Side-chain changes in a minibinder against a hemerythrin-like domain-containing protein

The target was a hemerythrin-like domain-containing protein from Actinomycetota, or possibly one domain of it: MPDIVEIIKEQHRQVEELLTRVEEEDADQAALMQEVARLLLPHSEAEESFVYPAIRDLAAEQGDEVKDGIAEHHQVEEMLQNLLRGDAGDPGYGGTVAAIAGELRHHVQEEEEELLPILAERLDDVQREEMGRRFLEATTGSLPGDQADGEDGDEHAATRKELYEKAKEQHVPGRSRMNKQELADAVGES

The starting minibinder had the sequence: LREKIKAFFDDRNPNYTERLVEIAINVFSKEKPSDEEFAELYFAMKDDGYTGKDYSDIFFYMAQ

Computed backbone of the complex, before any changes:
Amino acid sequence: MPDIVEIIKEQHRQVEELLTRVEEEDADQAALMQEVARLLLPHSEAEESFVYPAIRDLAAEQGDEVKDGIAEHHQVEEMLQNLLRGDAGDPGYGGTVAAIAGELRHHVQEEEEELLPILAERLDDVQREEMGRRFLEATTGSLPGDQADGEDGDEHAATRKELYEKAKEQHVPGRSRMNKQELADAVGES
Amino acid sequence: LREKIKAFFDDRNPNYTERLVEIAINVFSKEKPSDEEFAELYFAMKDDGYTGKDYSDIFFYMAQ
């Protein structure tokens, strides 16, 4: 089951892999930075839309760190927009790629060290899973591909899955940790 | 070189430090600055209150 902390970290690893590739000597930097933007822009938008607000509500003392994270997003977005409007042959293109990479690495490290632990410490498993599913929907345009190929320990995955989807529509807290009967009780389908 | 660099900063935000000027001189005096040198310029500009747009723009400016 996807957890918001795990999902954010996984997307960070994807961005970091792109940044490593973009710094290689023969990289197609324009193509790789388009992929960075495709992954990063929805990621940052979702963080600002509901992840960072949740962190501020859970830990008011982190308000300055949240503001710094938002400012870092905007700085990177400005540089990305400039790269995407321009051409790989433009003056300073490689330097701008290097600056984006540096800022993103700094941002990712601070977020994972200072902000994500708040979610891990102050939300329960169900809350983190719900936020994670919302994050994947916002960043990929689809619900998590949690159609396991039969690895899940729930032999009634399709039936439990139907009840789970209904509980999700009703915003039932704790639904990801419920068995089939608990889900049926929560959505009133006993 | 220094005077051209200072003119860019003066036009955008006159509150730059001499440290930023020296870092920019180092970058723009080289044929192939390293990624670390580019990142150093970026963070020095950020510390002195410049935007990511300013950072992108200085390269176009210096190419003139």

All structures and binding effects described here came from computation, not measurement.

The first variant combined Y42F and F60L. In the binder's third helix, Y42 lay against target M79, A99 and E103 and hydrogen-bonded to E103; in its fourth, F60 touched target loop residues D90 and P91. The modelled interaction became much weaker than in the starting design. No reliable pose emerged, perhaps because phenylalanine lacks the hydrogen-bonding hydroxyl, although the smaller leucine may have contributed.

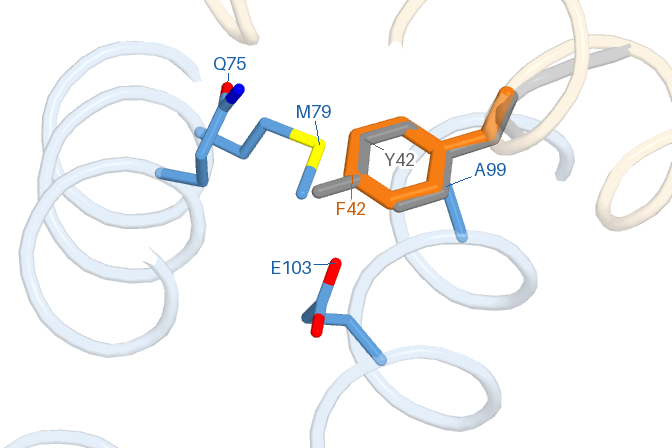
Y42F laid onto the earlier design's pose, with the old side chain gray, the new one orange and target Q75, M79, A99 and E103 blue. Throughout, dashed lines are the polar contacts of just the one model drawn; the text counts only contacts that most of the models share.

Y42H altered the same tyrosine, alongside F43Y, whose original ring rested on target G102 and E103. This variant was expected to be a far weaker binder. Its placement was uncertain, but histidine may have filled the site poorly, or the new hydroxyl may have lacked room.

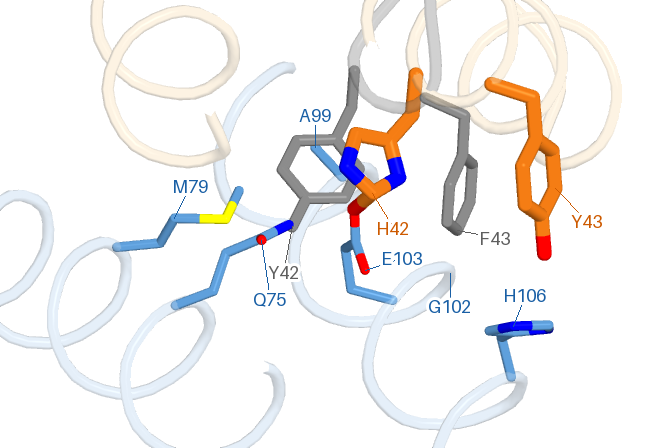
Y42H and F43Y near target M79, A99, G102 and E103.

F38Y was paired with G52Q. Binder F38 covered target G95 and A98, while the backbone of binder G52 hydrogen-bonded to target Q75. The modelled interaction weakened greatly, leaving no dependable pose. Both changes added polar bulk, possibly where the helices approached too closely to accept it.

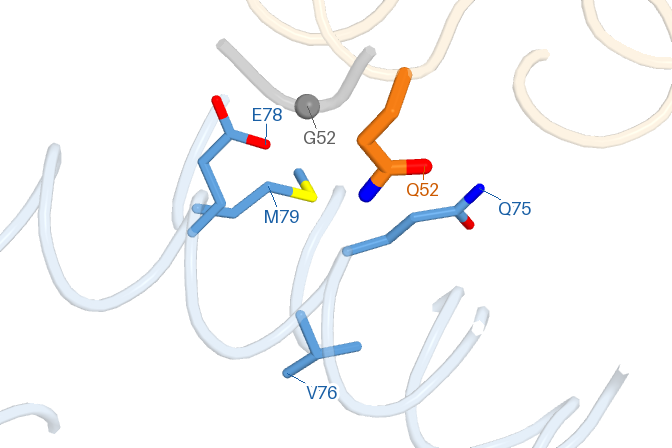
G52Q near target Q75, V76, E78 and M79.

T51S changed a binder loop residue that grazed target Q75 and E78, and F60K replaced the ring against target D90 and P91. A weaker binder was predicted. Its contacts were unresolved; any attraction between lysine and target D90 apparently failed to offset what the two changes removed.

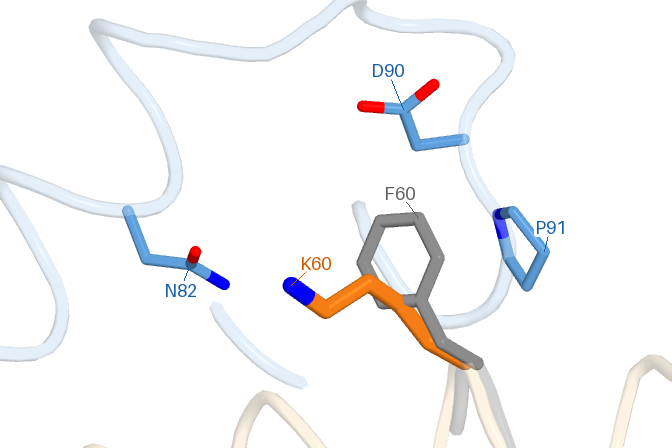
F60K laid onto the earlier design's pose, near target N82, D90 and P91.

F60Y and A63G altered two binder residues that both touched target P91. The modelled interaction got weaker, and the binder could not be placed reliably. Glycine removes a methyl group and tends to destabilize helices, which might explain this, though the added hydroxyl could also have mattered.

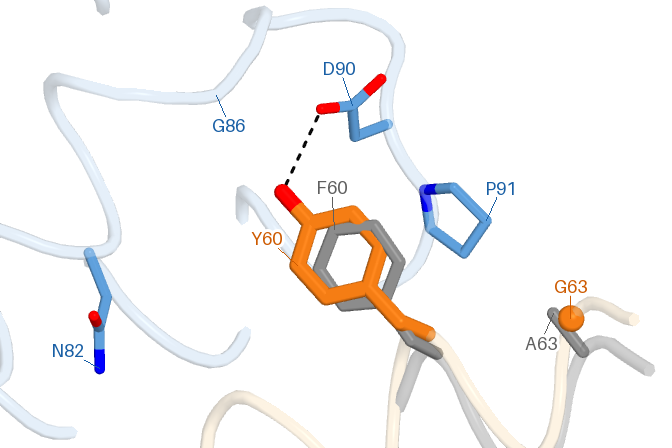
F60Y and A63G near target D90 and P91.

Next came D35V with Y55Q. Binder D35 touched target A98 and lay near the like charge of target E23. In the binder's fourth helix, Y55 covered target G95, T96 and A99 and hydrogen-bonded to the G95 backbone. The expected result was a much weaker binder. No clear pose remained, and losing the ring plausibly outweighed any relief of charge repulsion.

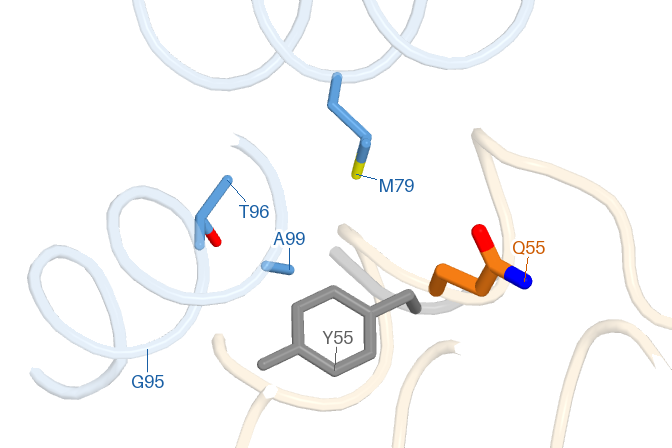
Y55Q near target M79, G95, T96 and A99.

F43Q and T51Q put glutamine in place of the ring on target G102 and E103 and the threonine beside target Q75 and E78. The modelled interaction weakened sharply. New contacts could not be assigned, but a flexible amide would probably cover the surface over a glycine less well than a flat ring.

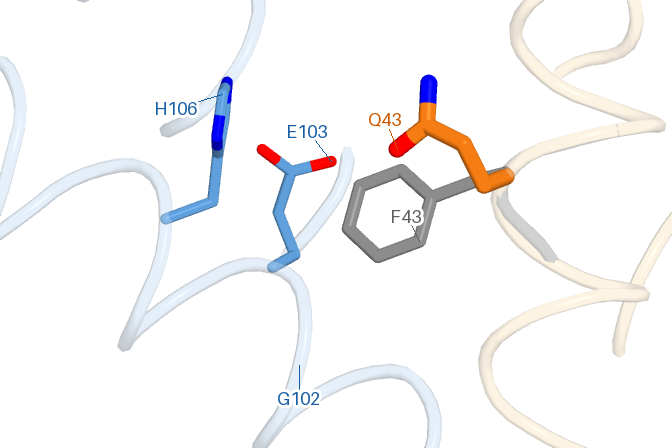
F43Q laid onto the earlier design's pose, near target G102, E103 and H106.

F43A replaced the same ring, while F59Y changed a fourth-helix residue lying on target P91 and G92. This too was expected to be a far weaker binder. With the pose uncertain, either a gap left by alanine or a buried hydroxyl could have been responsible.

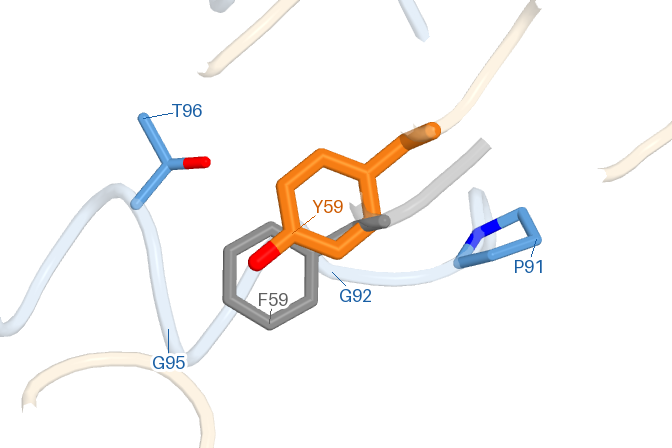
F59Y near target P91, G92, G95 and T96.

F38L and F59D exchanged the rings touching target G95 and A98, and target P91 and G92, respectively. A much weaker modelled interaction followed, without a trustworthy arrangement of the chains. Burying aspartate against proline was probably costly, and leucine may have fitted the shallow helical surface poorly.

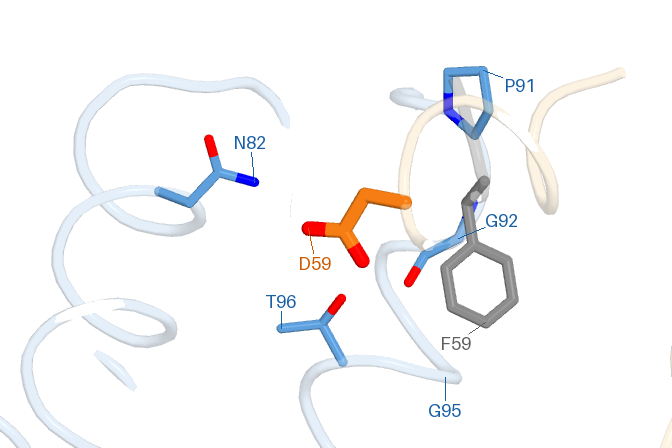
F59D laid onto the earlier design's pose, near target P91 and G92.

Y55L and F60V introduced aliphatic side chains where rings had met target G95, T96 and A99 and the target loop at D90 and P91. The variant was predicted to be a much weaker binder. Its position was undetermined, but it offered less surface and no hydroxyl for target G95, either of which could have mattered.

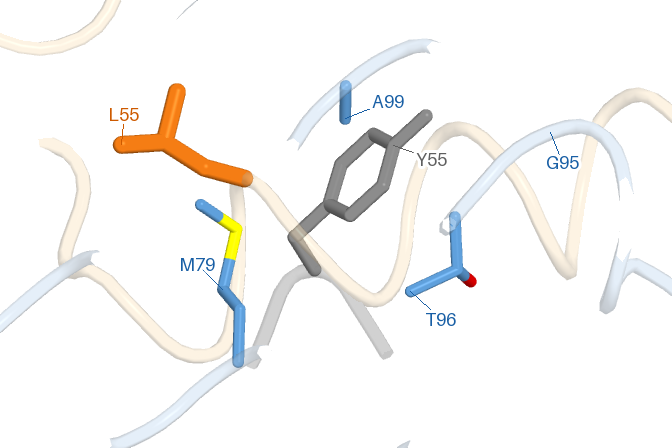
Y55L near target M79, G95, T96 and A99.

T51I, at the light contact with target Q75 and E78, accompanied Y55E, at the tyrosine bonded to target G95. Again the modelled interaction became far weaker. Although no pose was secure, charged glutamate seemed a poor substitute, since it cannot donate a hydrogen bond to a backbone carbonyl.

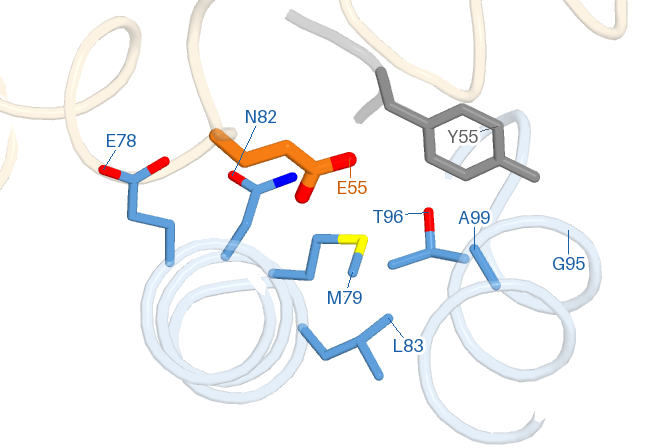
Y55E laid onto the earlier design's pose, near target M79, G95, T96 and A99.

D35N neutralized the binder's charge near target E23, and K46Y replaced a third-helix lysine that formed a salt bridge with target E103. A far weaker binder was expected, so the starting sequence remained the best design so far. The variant had no settled placement, and loss of the salt bridge was a plausible cause.

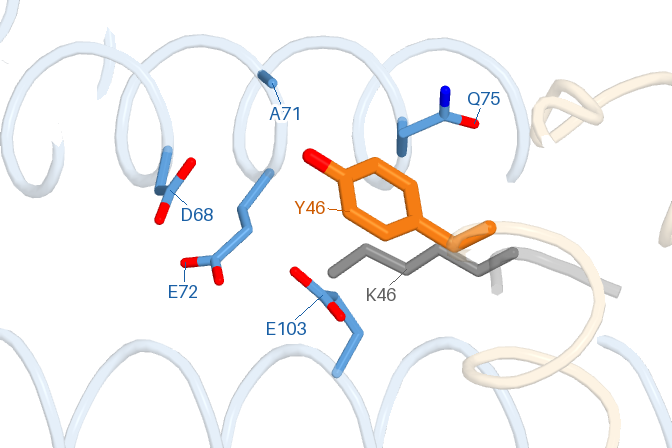
K46Y near target E72, Q75 and E103.

D11S changed a first-helix residue with no steady target contact, and A39I a third-helix residue that only brushed target A98. The modelled interaction became much stronger, and both changes were carried forward. Binder I39 now packed against target A98, while binder S11 made no lasting contact. Elsewhere, binder K46 gained a salt bridge to target E72, the binder's K53 backbone hydrogen-bonded to target E78, and binder Y55 reached target M79. Binder D35 no longer lay close to target E23. Isoleucine probably filled spare room and adjusted how the helices sat, although its effect was not separated from that of D11S.

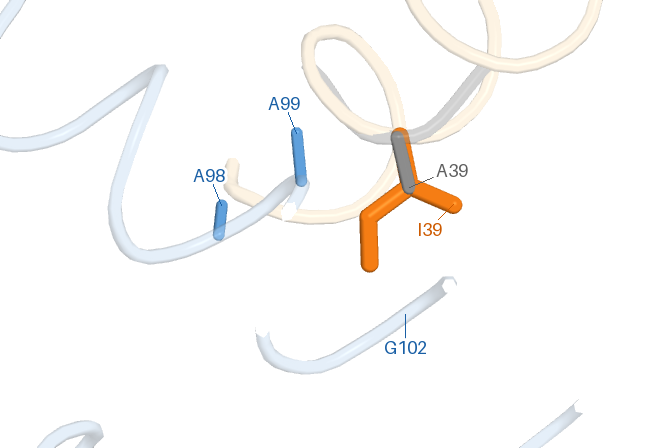
A39I near target A98, A99 and G102.

On this background, Y42S replaced the tyrosine against target M79, A99 and E103, and D57S a residue that skimmed target N82. The variant was expected to be a much weaker binder than the best design so far. Binder S42 still hydrogen-bonded to target E103 but lost the ring's packing, binder S57 had no steady partner, and binder Y55 ceased to pack against target G95. This suggested that a hydrogen bond alone was insufficient at position 42.

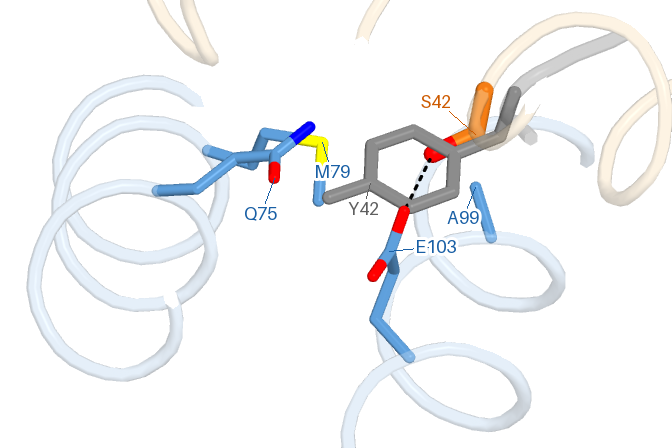
Y42S near target Q75, M79, A99 and E103.

F38L and F60N changed rings that, in the best design so far, touched target G95 and target D90 and P91, respectively. The modelled interaction got far weaker and yielded no reliable pose. The smaller side chains presumably covered these patches less well, though their separate effects were unknown.

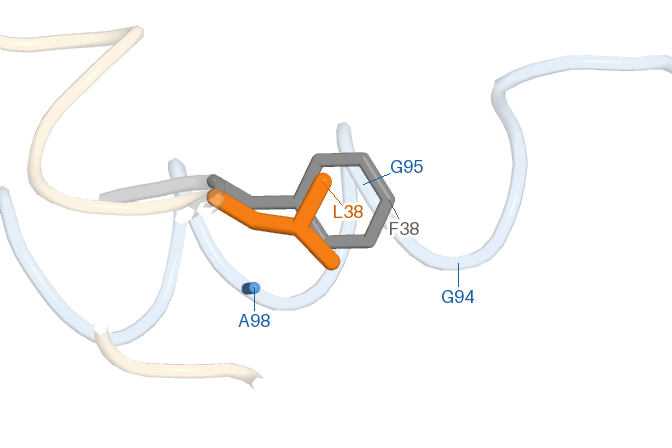
F38L near target G94, G95 and A98.

L1M altered the binder's first residue, which had no steady target contact, and S56Q a fourth-helix serine that touched and hydrogen-bonded to target N82. The variant was expected to be a stronger binder than the best design so far, and both changes were kept. Binder Q56 retained a hydrogen bond to target N82, added one to the backbone of target M79, and lay against target M79 and T96; binder M1 found no consistent partner. Meanwhile, binder K53 lost its bond to target E78, and binder Y55 its packing against target M79 and T96. Glutamine's longer reach between two target helices probably outweighed these losses, though it was not tested alone.

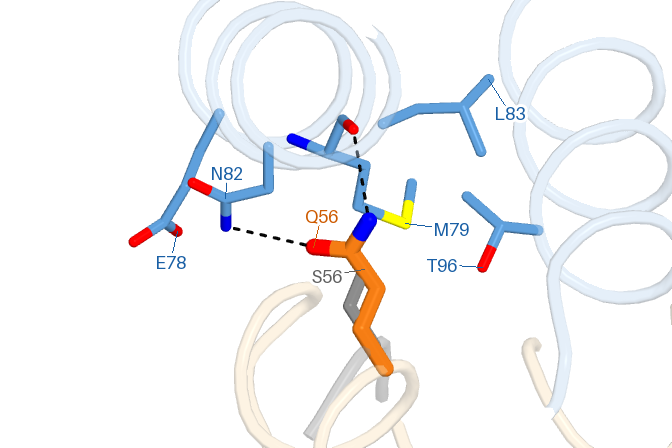
S56Q near target M79, N82 and T96.

The best design overall carried L1M, D11S, A39I and S56Q and was expected to be a much stronger binder than the start. Its interface was predicted with confidence, and its sequence was: MREKIKAFFDSRNPNYTERLVEIAINVFSKEKPSDEEFIELYFAMKDDGYTGKDYQDIFFYMAQ

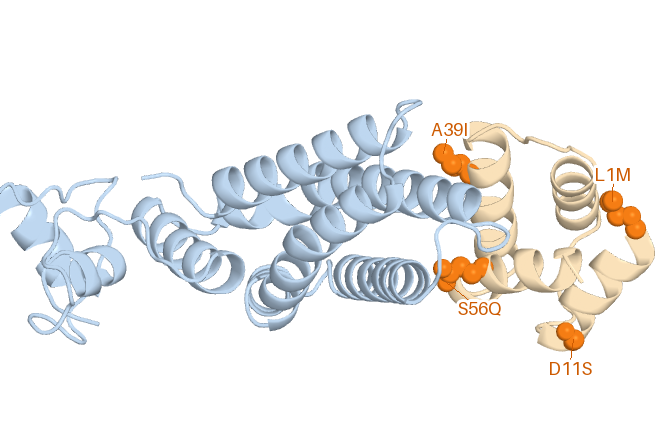
The final complex, with the target pale blue, the binder pale orange and side chains that differ from the start as orange spheres.

The predictions favored aromatic side chains over the target's glycine-, alanine- and proline-rich surface: binder F38 on target G95 and A98, binder F43 on target G102, E103 and H106, and binder F59 and F60, helped by the small A63, around target P91. Tyrosine suited binder positions 42 and 55, combining packing with hydrogen bonds to target Q75 and E103 and to the target G95 backbone, respectively. Also favored were a larger hydrophobic residue at binder position 39 against target A98 and G102, a positive charge at 46 for target E72 and E103, and a long, neutral polar side chain at 56 for target M79 and N82.

Because every variant paired two changes, these individual preferences remained inferences. The predictions argued against shrinking the rings, making them more polar or charged, or giving up the lysine. Removing the charge of binder D35 did not rescue either variant that did so, and the best design still held that residue near target E23.